A tyrosine on one of the target's helices marks this site, next to a pair of phenylalanines on neighbouring strands. The target is a DUF3168 domain-containing protein from Flavobacterium, and its partner is a helical minibinder of 75 residues. Nothing here is measured in a lab: all structures and binding outcomes are computed.

Target: MLEVSDQLVEFLLGENVFTSVMDDRLSPVVSSVDEVYPFANYIVRDQAGQSKDGDMYSLTLLFYFEQNSYRKCAEFLDQMKPIVKENYDWLNSEIEFVESDQSFVGVINFNKI

Starting binder: SSYYEQRLEVLEPEREPYQKPQDVLLKEIAKLLQKNDGGEYEKEIEALEAEVAVLDKPVEAIKAKEREVEEAMSQ

The two are predicted to dock like this:
């Protein structure tokens, strides 16, 4: 669990596409301490009960942009999708407007084996 | 309730007739952006952006009043 999280963080902070937009504003979803847009959150879930070959991890990246930056959110998601696909088992991506936060949120769901 | 709290209770309902339609438009823009490969939905997005912009002025004016009240409460 922690090893997968540390690897994900190291991977993202090593990508110029990510850091040029987010700097180091990357944190687990457990705490939303940093409200300076744009910022990123990650979720790591253990898929216990999988095959005998070991654990699979379900991963989610969430990219938060303020409501006036929705085109930047879409552009950033498009730039990050191939980078995730190259290094992980990409599942899907989506964009959502979240009324409670007045945020555009880009989402990438993927796996690590 | 304090005077400032009562002021906010008036401002929030004043903002809602503009904020709620704007939220609906922003949700529609999100759906179109998600599937806008190569600009397929660009004209539809631009039409929605124009409607959002019409609503920006009253929404921001009321939010500015709310921020002034909130700032006064903290002093």
């Amino acid at each position: 669990m922690l090893e997968v999280s540390d690897q994900l963080v190291e991977f993202l902070l090593g990508e110029n596409v990510f850091t040029s937009v987010m700097d180091d504003r990357l944190s687990p979803v457990v705490s939303s301490v940093d409200e300076v847009y744009p910022f990123a959150n990650y979720i790591v879930r253990d898929q216990a009960g999988q095959s005998k070959d070991g654990d699979m991890y379900s991963l989610t990246l969430l990219f938060y942009f303020e409501q006036n930056s929705y085109r930047k959110c879409a552009e950033f998601l498009d730039q990050m999708k191939p980078i995730v696909k190259e290094n992980y088992d990409w599942l899907n991506s989506e964009i959502e407007f979240v009324e409670s936060d007045q945020s555009f949120v880009g989402v990438i769901n993927f796996n690590k084996i | 309730s304090s005077y400032y709290e009562q002021r906010l209770e008036v401002l929030e309902p004043e903002r809602e007739p503009y904020q709620k339609p704007q939220d609906v438009l922003l949700k529609e823009i999100a759906k179109l952006l998600q599937k806008n490969d190569g600009g397929e939905y660009e004209k539809e997005i631009e039409a929605l952006e124009a409607e959002v912009a019409v609503l920006d002025k009253p929404v921001e004016a009321i939010k500015a009043k709310e921020r002034e009240v909130e700032e006064a409460m903290s002093q």

That tyrosine is Tyr70. Residues named here from position 67 upward belong to the target, and lower numbers to the binder. Each variant is built on the best design so far, called the reference.

## Positions 26, 30 and 63

We begin with leucine 26 to serine, alanine 30 to isoleucine and lysine 63 to arginine. On the binder's first helix, Leu26 rests against the target's Gln67, Tyr70, Phe97 and Phe104, and Ala30 against Ile95, Glu96 and Phe104. Lys63, on the second helix, grazes Gln67 and Gln102.

This binder should bind far less avidly than the reference, and no reliable bound structure emerges. Serine probably leaves the aromatic patch uncovered, while isoleucine may crowd the strand.

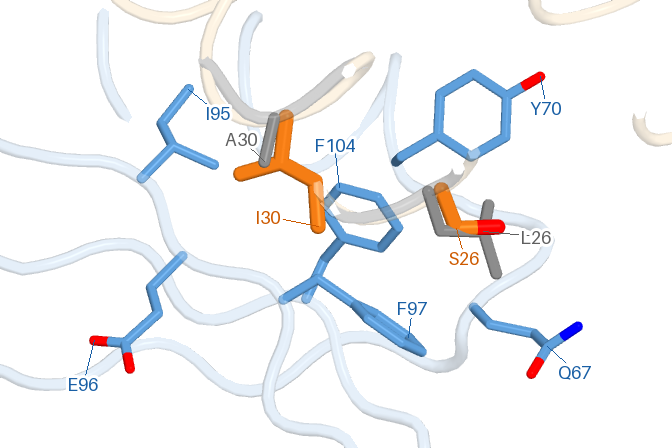
Leu26 to serine and Ala30 to isoleucine, overlaid on the reference pose near Tyr70, Ile95 and Phe104, with old side chains gray, new ones orange and target residues blue. Only one of the repeated predictions is pictured each time, with dashes for its possible hydrogen bonds; the description keeps to bonds found in a majority of the models.

## Positions 22, 26 and 46

Next come glutamine 22 to leucine, leucine 26 to aspartate and glutamate 46 to aspartate. Leu26 covers the aromatic patch, while Gln22 only brushes Gln67 and Glu46 skims Arg71.

In the prediction, this variant performs far worse than the reference and cannot be placed with confidence. A charge among aromatic rings is costly to bury, making Asp26 the likeliest cause.

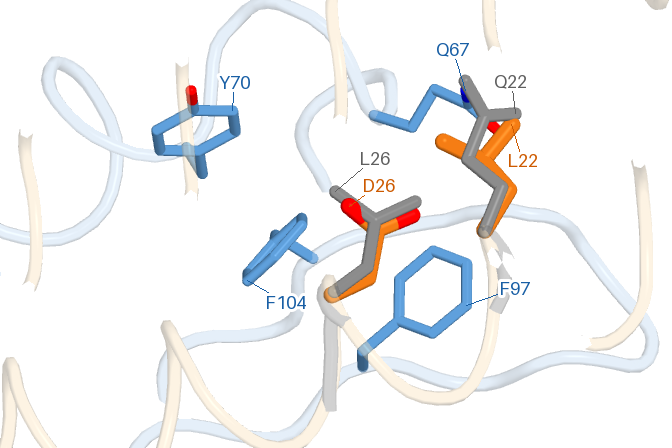
Leu26 to aspartate and Gln22 to leucine, overlaid on the reference pose near Gln67, Tyr70 and Phe97.

## Position 34

Gln34, on the first helix, lies against the target's Glu94 and hydrogen-bonds to the backbone of Ile95. Change glutamine 34 to threonine and you get an improvement in predicted binding, making this the new reference.

Thr34 keeps both interactions, while Leu26 slips off Tyr70 and Leu33 off Ala74. The contacts don't explain the gain, though a shorter side chain may give up less freedom on binding.

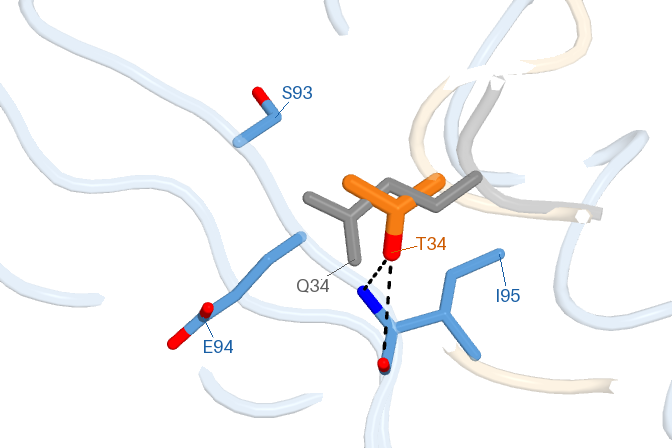
Gln34 to threonine, beside Ser93, Glu94 and Ile95.

## Position 22

Gln22 sits at the rim, just reaching Gln67. After changing glutamine 22 to histidine, the binder is expected to hold on about as tightly as the reference, which stays. His22 only grazes Gln67 and Gln102, probably too lightly to matter.

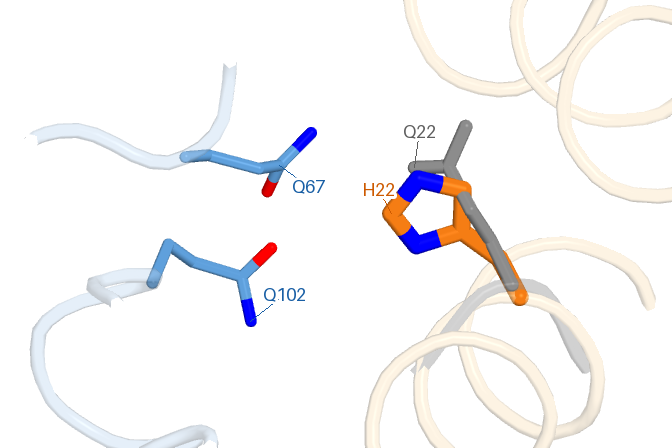
Gln22 to histidine, near Gln67 and Gln102.

## Positions 26 and 56

This variant pairs leucine 26 to phenylalanine with aspartate 56 to asparagine. Leu26 now touches Gln67, Phe97 and Phe104, and Asp56, on the second helix, has no lasting partner.

The binder should bind more avidly than the reference, and both substitutions carry forward. Phe26 keeps leucine's partners and also reaches Tyr70, whereas Asn56 merely brushes Gln67. The larger ring plausibly fills the aromatic patch more completely.

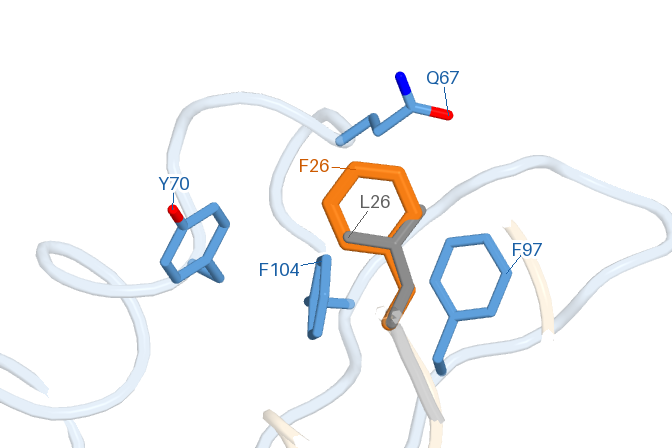
Leu26 to phenylalanine, among Gln67, Tyr70, Phe97 and Phe104.

## Positions 23 and 42

Here we try aspartate 23 to tyrosine and glutamate 42 to leucine. Asp23, on the first helix, touches Phe97 and hydrogen-bonds to Gln102, but sits against the like-charged Glu99. Glu42, on the second, forms a salt bridge with Arg71.

The variant is predicted to perform worse than the reference. Tyr23 removes the repulsion and keeps the hydrogen bond, but Leu42 cannot pair with Arg71, and the binder's Gln19 loses its bond to Gln102. Those losses may outweigh the relief.

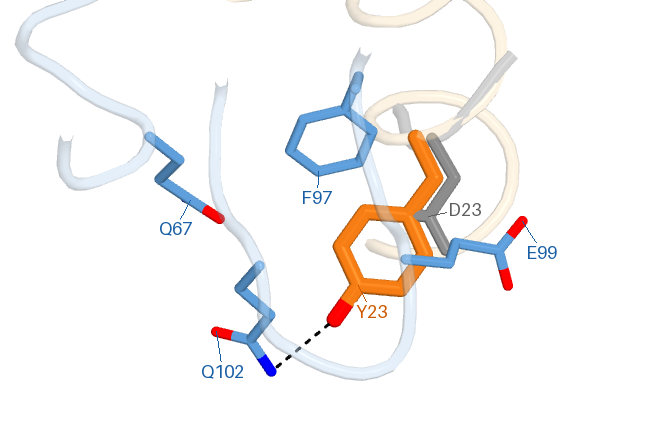
Asp23 to tyrosine, beside Phe97, Glu99 and Gln102.

## Positions 23, 49 and 63

The substitutions are aspartate 23 to asparagine, glutamate 49 to aspartate and lysine 63 to arginine. Asp23 faces Glu99, and Lys63 is peripheral. Glu49, on the second helix, hydrogen-bonds to Tyr70 and forms a salt bridge with Arg71.

Introduce all three and predicted binding improves, giving a new reference. Asn23 hydrogen-bonds to Glu99 as well as Gln102, Asp49 keeps glutamate's interactions, and Arg63 has no steady contact. Gln19 loses its hydrogen bond, but Gln22 gains one to Gln67, Ile29 reaches Phe104 and Leu33 reaches Ile95. Turning repulsion into a hydrogen bond is an attractive explanation, though Asn23 is not tested alone.

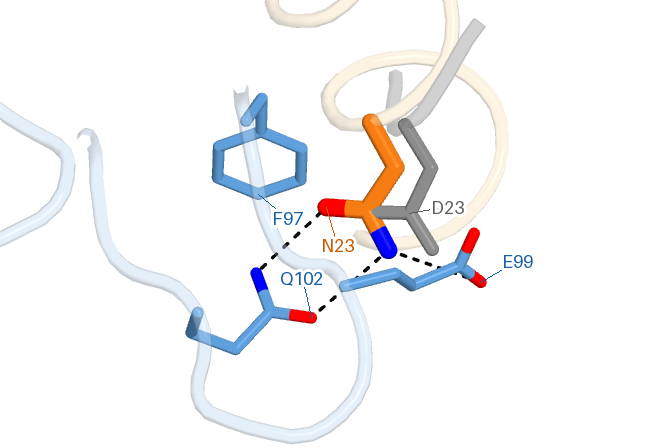
Asp23 to asparagine, beside Phe97, Glu99 and Gln102.

## Positions 30 and 34

Now we change alanine 30 to glutamine and threonine 34 to arginine. Both original residues lie against the target's strand around Ile95.

The binder is expected to hold on far more loosely than the reference, with no dependable bound arrangement. Long side chains may keep the helix from approaching the strand, and either could be responsible.

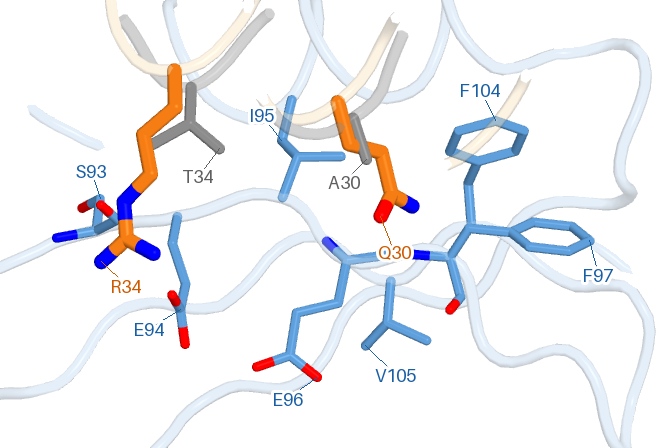
Ala30 to glutamine and Thr34 to arginine, overlaid on the reference pose near Glu94, Ile95 and Phe104.

## Position 26

Phe26 spans Gln67, Tyr70, Phe97 and Phe104. With phenylalanine 26 to leucine, the binder should bind less avidly than the reference.

Leu26 falls short of Tyr70, Gln22 and Asn23 lose their bonds to Gln67 and Glu99, and Leu33 leaves Ala74. This single substitution shows that the predictions prefer phenylalanine, perhaps because its ring also steadies the surrounding helix.

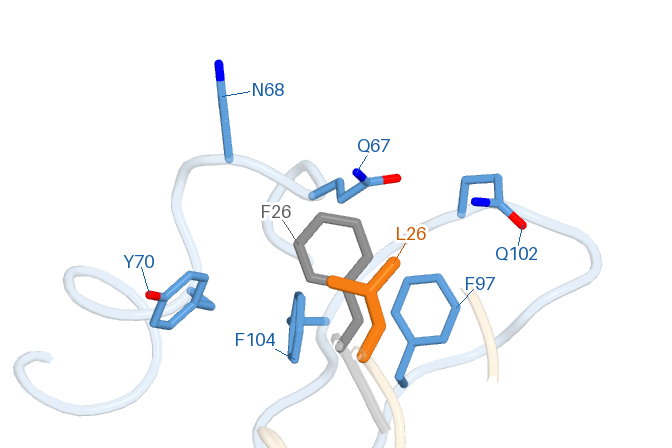
Phe26 to leucine, among Tyr70, Phe97 and Phe104.

## Positions 29, 34 and 49

This variant combines isoleucine 29 to leucine, threonine 34 to glutamine and aspartate 49 to glutamate. Ile29 touches Tyr70 and Phe104, Thr34 bonds to the Ile95 backbone, and Asp49 engages Tyr70 and Arg71.

Its computed performance is worse than the reference's. Gln34 and Glu49 preserve the polar interactions, but Leu29 misses Phe104 and Leu33 leaves Ile95. Thinner packing may contribute, as may giving up the threonine favored earlier.

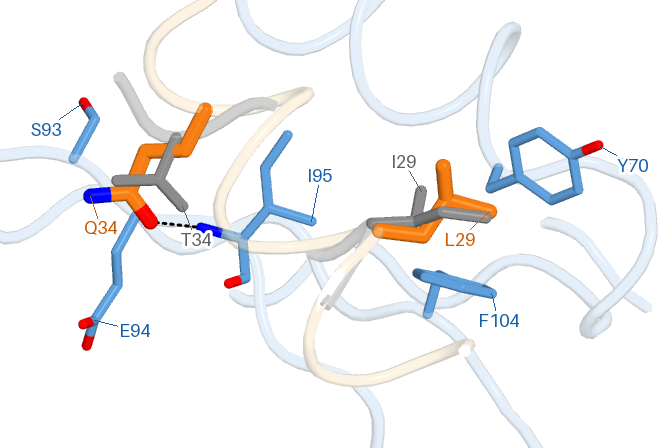
Thr34 to glutamine and Ile29 to leucine, near Tyr70, Ile95 and Phe104.

## Positions 23, 49 and 56

Next are asparagine 23 to aspartate, aspartate 49 to glutamate and asparagine 56 to aspartate. In the reference, Asn23 bonds to Glu99 and Gln102, Asp49 to Tyr70 and Arg71, and Asn56 to Asn68.

Introduce these and you get a decline in predicted binding. Glu49 keeps the same partners, but Asp23 again puts a negative charge beside Glu99, and Asp56 lets go of Asn68. Neutral amides seem better suited to these spots, although their effects cannot be separated.

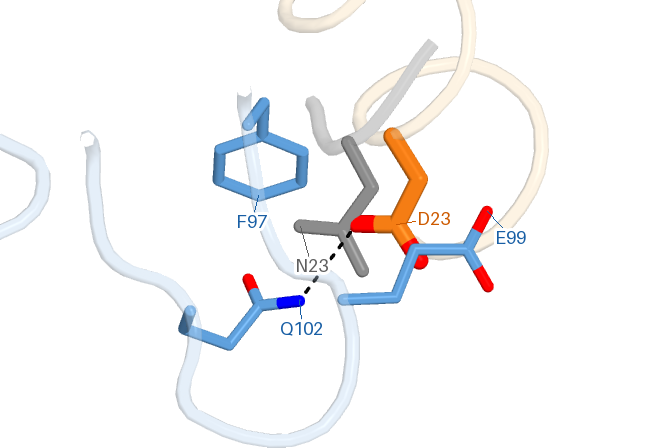
Asn23 to aspartate, beside Phe97, Glu99 and Gln102.

## Positions 33 and 45

Here the substitutions are leucine 33 to histidine and isoleucine 45 to alanine. Leu33 nestles among Tyr70, Ala74 and Ile95, while Ile45, on the second helix, leans on Arg71.

The modelled binder holds on far more loosely than the reference. His33 keeps leucine's neighbours, and Ala45 touches Tyr70 instead of Arg71. Phe26 loses Tyr70 and Glu42 its salt bridge, while Asp37 pairs with Lys81 but approaches the like-charged Asp78. A polar ring in a hydrophobic niche and lost bulk at 45 could both unsettle the fit.

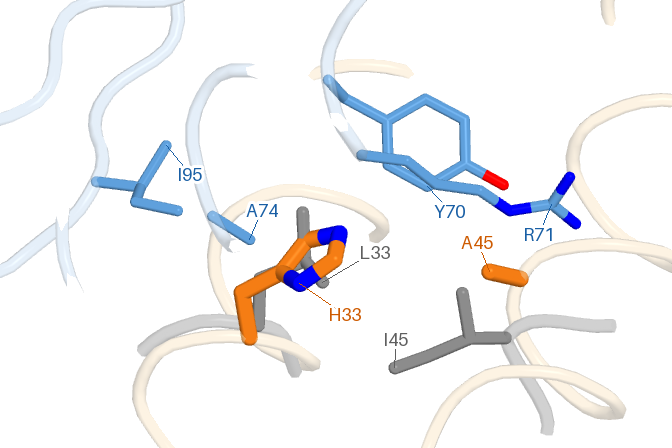
Leu33 to histidine and Ile45 to alanine, near Tyr70, Arg71, Ala74 and Ile95.

## Positions 19, 26 and 30

We now try glutamine 19 to threonine, phenylalanine 26 to tyrosine and alanine 30 to methionine. Gln19 touches Gln102, Phe26 fills the aromatic patch, and Ala30 sits against Ile95, Glu96 and Phe104.

This binder should bind far less avidly than the reference. All three positions keep their partners and Met30 adds Phe97, but Lys27 leaves Phe97 and Asn23 loses its bond to Glu99. Methionine may wedge the helix away, consistent with the other enlargements at 30, or tyrosine's hydroxyl may be awkward to bury.

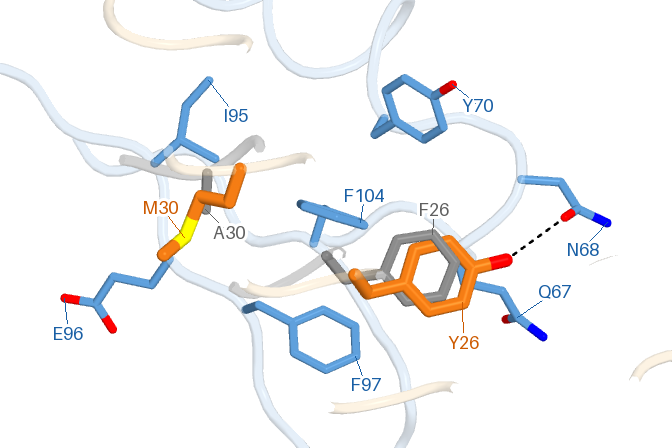
Phe26 to tyrosine and Ala30 to methionine, near Tyr70, Ile95, Phe97 and Phe104.

## Position 33

Leu33 sits between the target's helix and strand, touching Tyr70, Ala74 and Ile95. The leucine 33 to isoleucine variant is predicted to perform far worse than the reference.

Ile33 has the same neighbours, yet Phe26 loses Tyr70, and the hydrogen bonds from Gln22 to Gln67 and Asn23 to Glu99 disappear. Isoleucine branches closer to the backbone, which may change how the helix seats. Shape appears to matter as well as hydrophobicity.

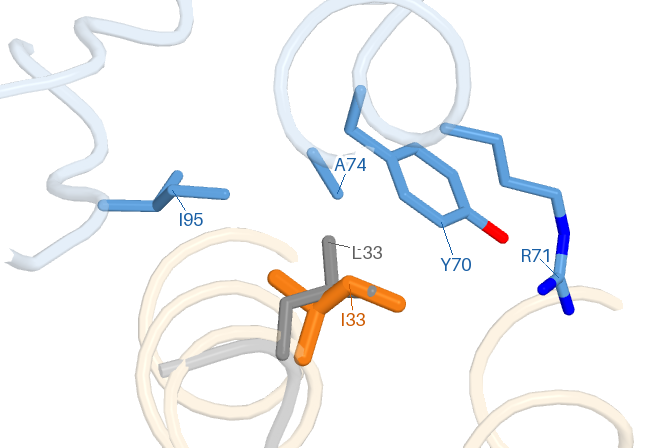
Leu33 to isoleucine, among Tyr70, Ala74 and Ile95.

## Position 46

Glu46, on the second helix, skims Arg71. Change glutamate 46 to glutamine and you get no real shift in predicted binding, so the reference stands. Gln46 is equally remote, suggesting this charge adds little beyond Glu42 and Asp49.

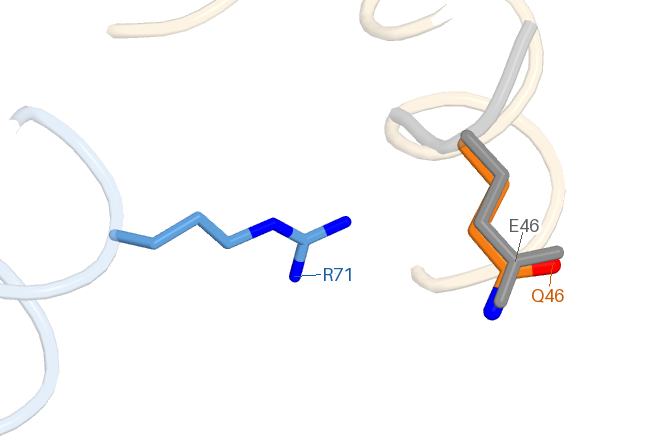
Glu46 to glutamine, near Arg71.

## Positions 33 and 42

This variant pairs leucine 33 to isoleucine with glutamate 42 to aspartate. Leu33 touches Tyr70, Ala74 and Ile95, and Glu42 pairs with Arg71.

The binder is expected to hold on far more loosely than the reference. Ile33 retains only Ile95, Ile29 loses Phe104, and the shorter Asp42 no longer reaches Arg71. Isoleucine alone already causes a large predicted drop, so aspartate's share is unclear.

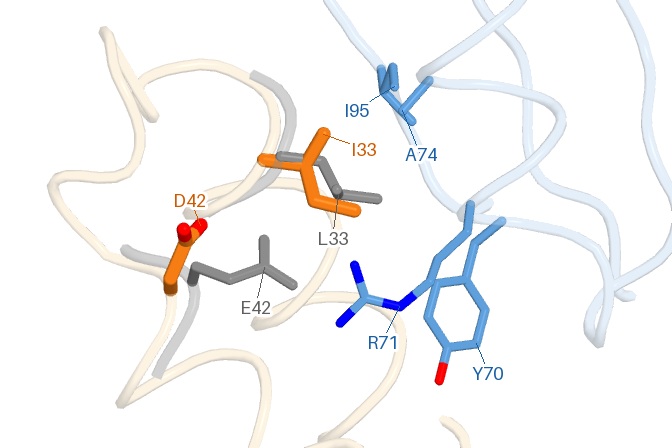
Leu33 to isoleucine and Glu42 to aspartate, near Tyr70, Arg71 and Ile95.

## What this target wants

The best design comes from the seventh variant and carries Asn23, Phe26, Thr34, Asp49, Asn56 and Arg63. It is predicted to bind far better than the starting binder, with a confidently modelled interface.

Best design: SSYYEQRLEVLEPEREPYQKPQNVLFKEIAKLLTKNDGGEYEKEIEALDAEVAVLNKPVEAIRAKEREVEEAMSQ

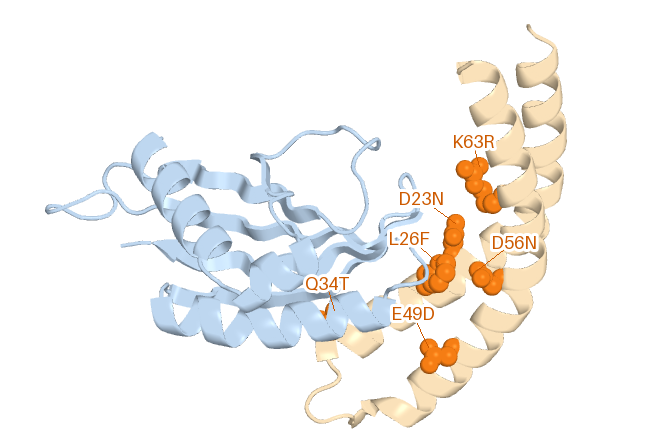
The final complex, with the target pale blue, the binder pale orange and side chains that differ from the start as orange spheres.

The predictions favor a closely fitted hydrophobic face on the first helix: phenylalanine at 26 among the target's Tyr70, Phe97 and Phe104, and leucine at 33 between Ala74 and Ile95. Threonine is preferred at 34, beside the strand backbone. These three preferences rest on single substitutions. Combined changes also suggest keeping isoleucine at 29 and a small alanine at 30.

Around that core, the favored design has neutral asparagines at 23 and 56, with Lys27 pairing with Glu99. Glu42 and Asp49 meet Arg71, Asp49 also bonds to Tyr70, and Ile45 adds packing. Positions 22 and 46 each tolerate the polar swap tried alone. The predictions argue against small polar or charged residues at 26, bulk at 30, isoleucine or histidine at 33, a negative charge facing Glu99, and side chains at 42 that cannot pair with Arg71.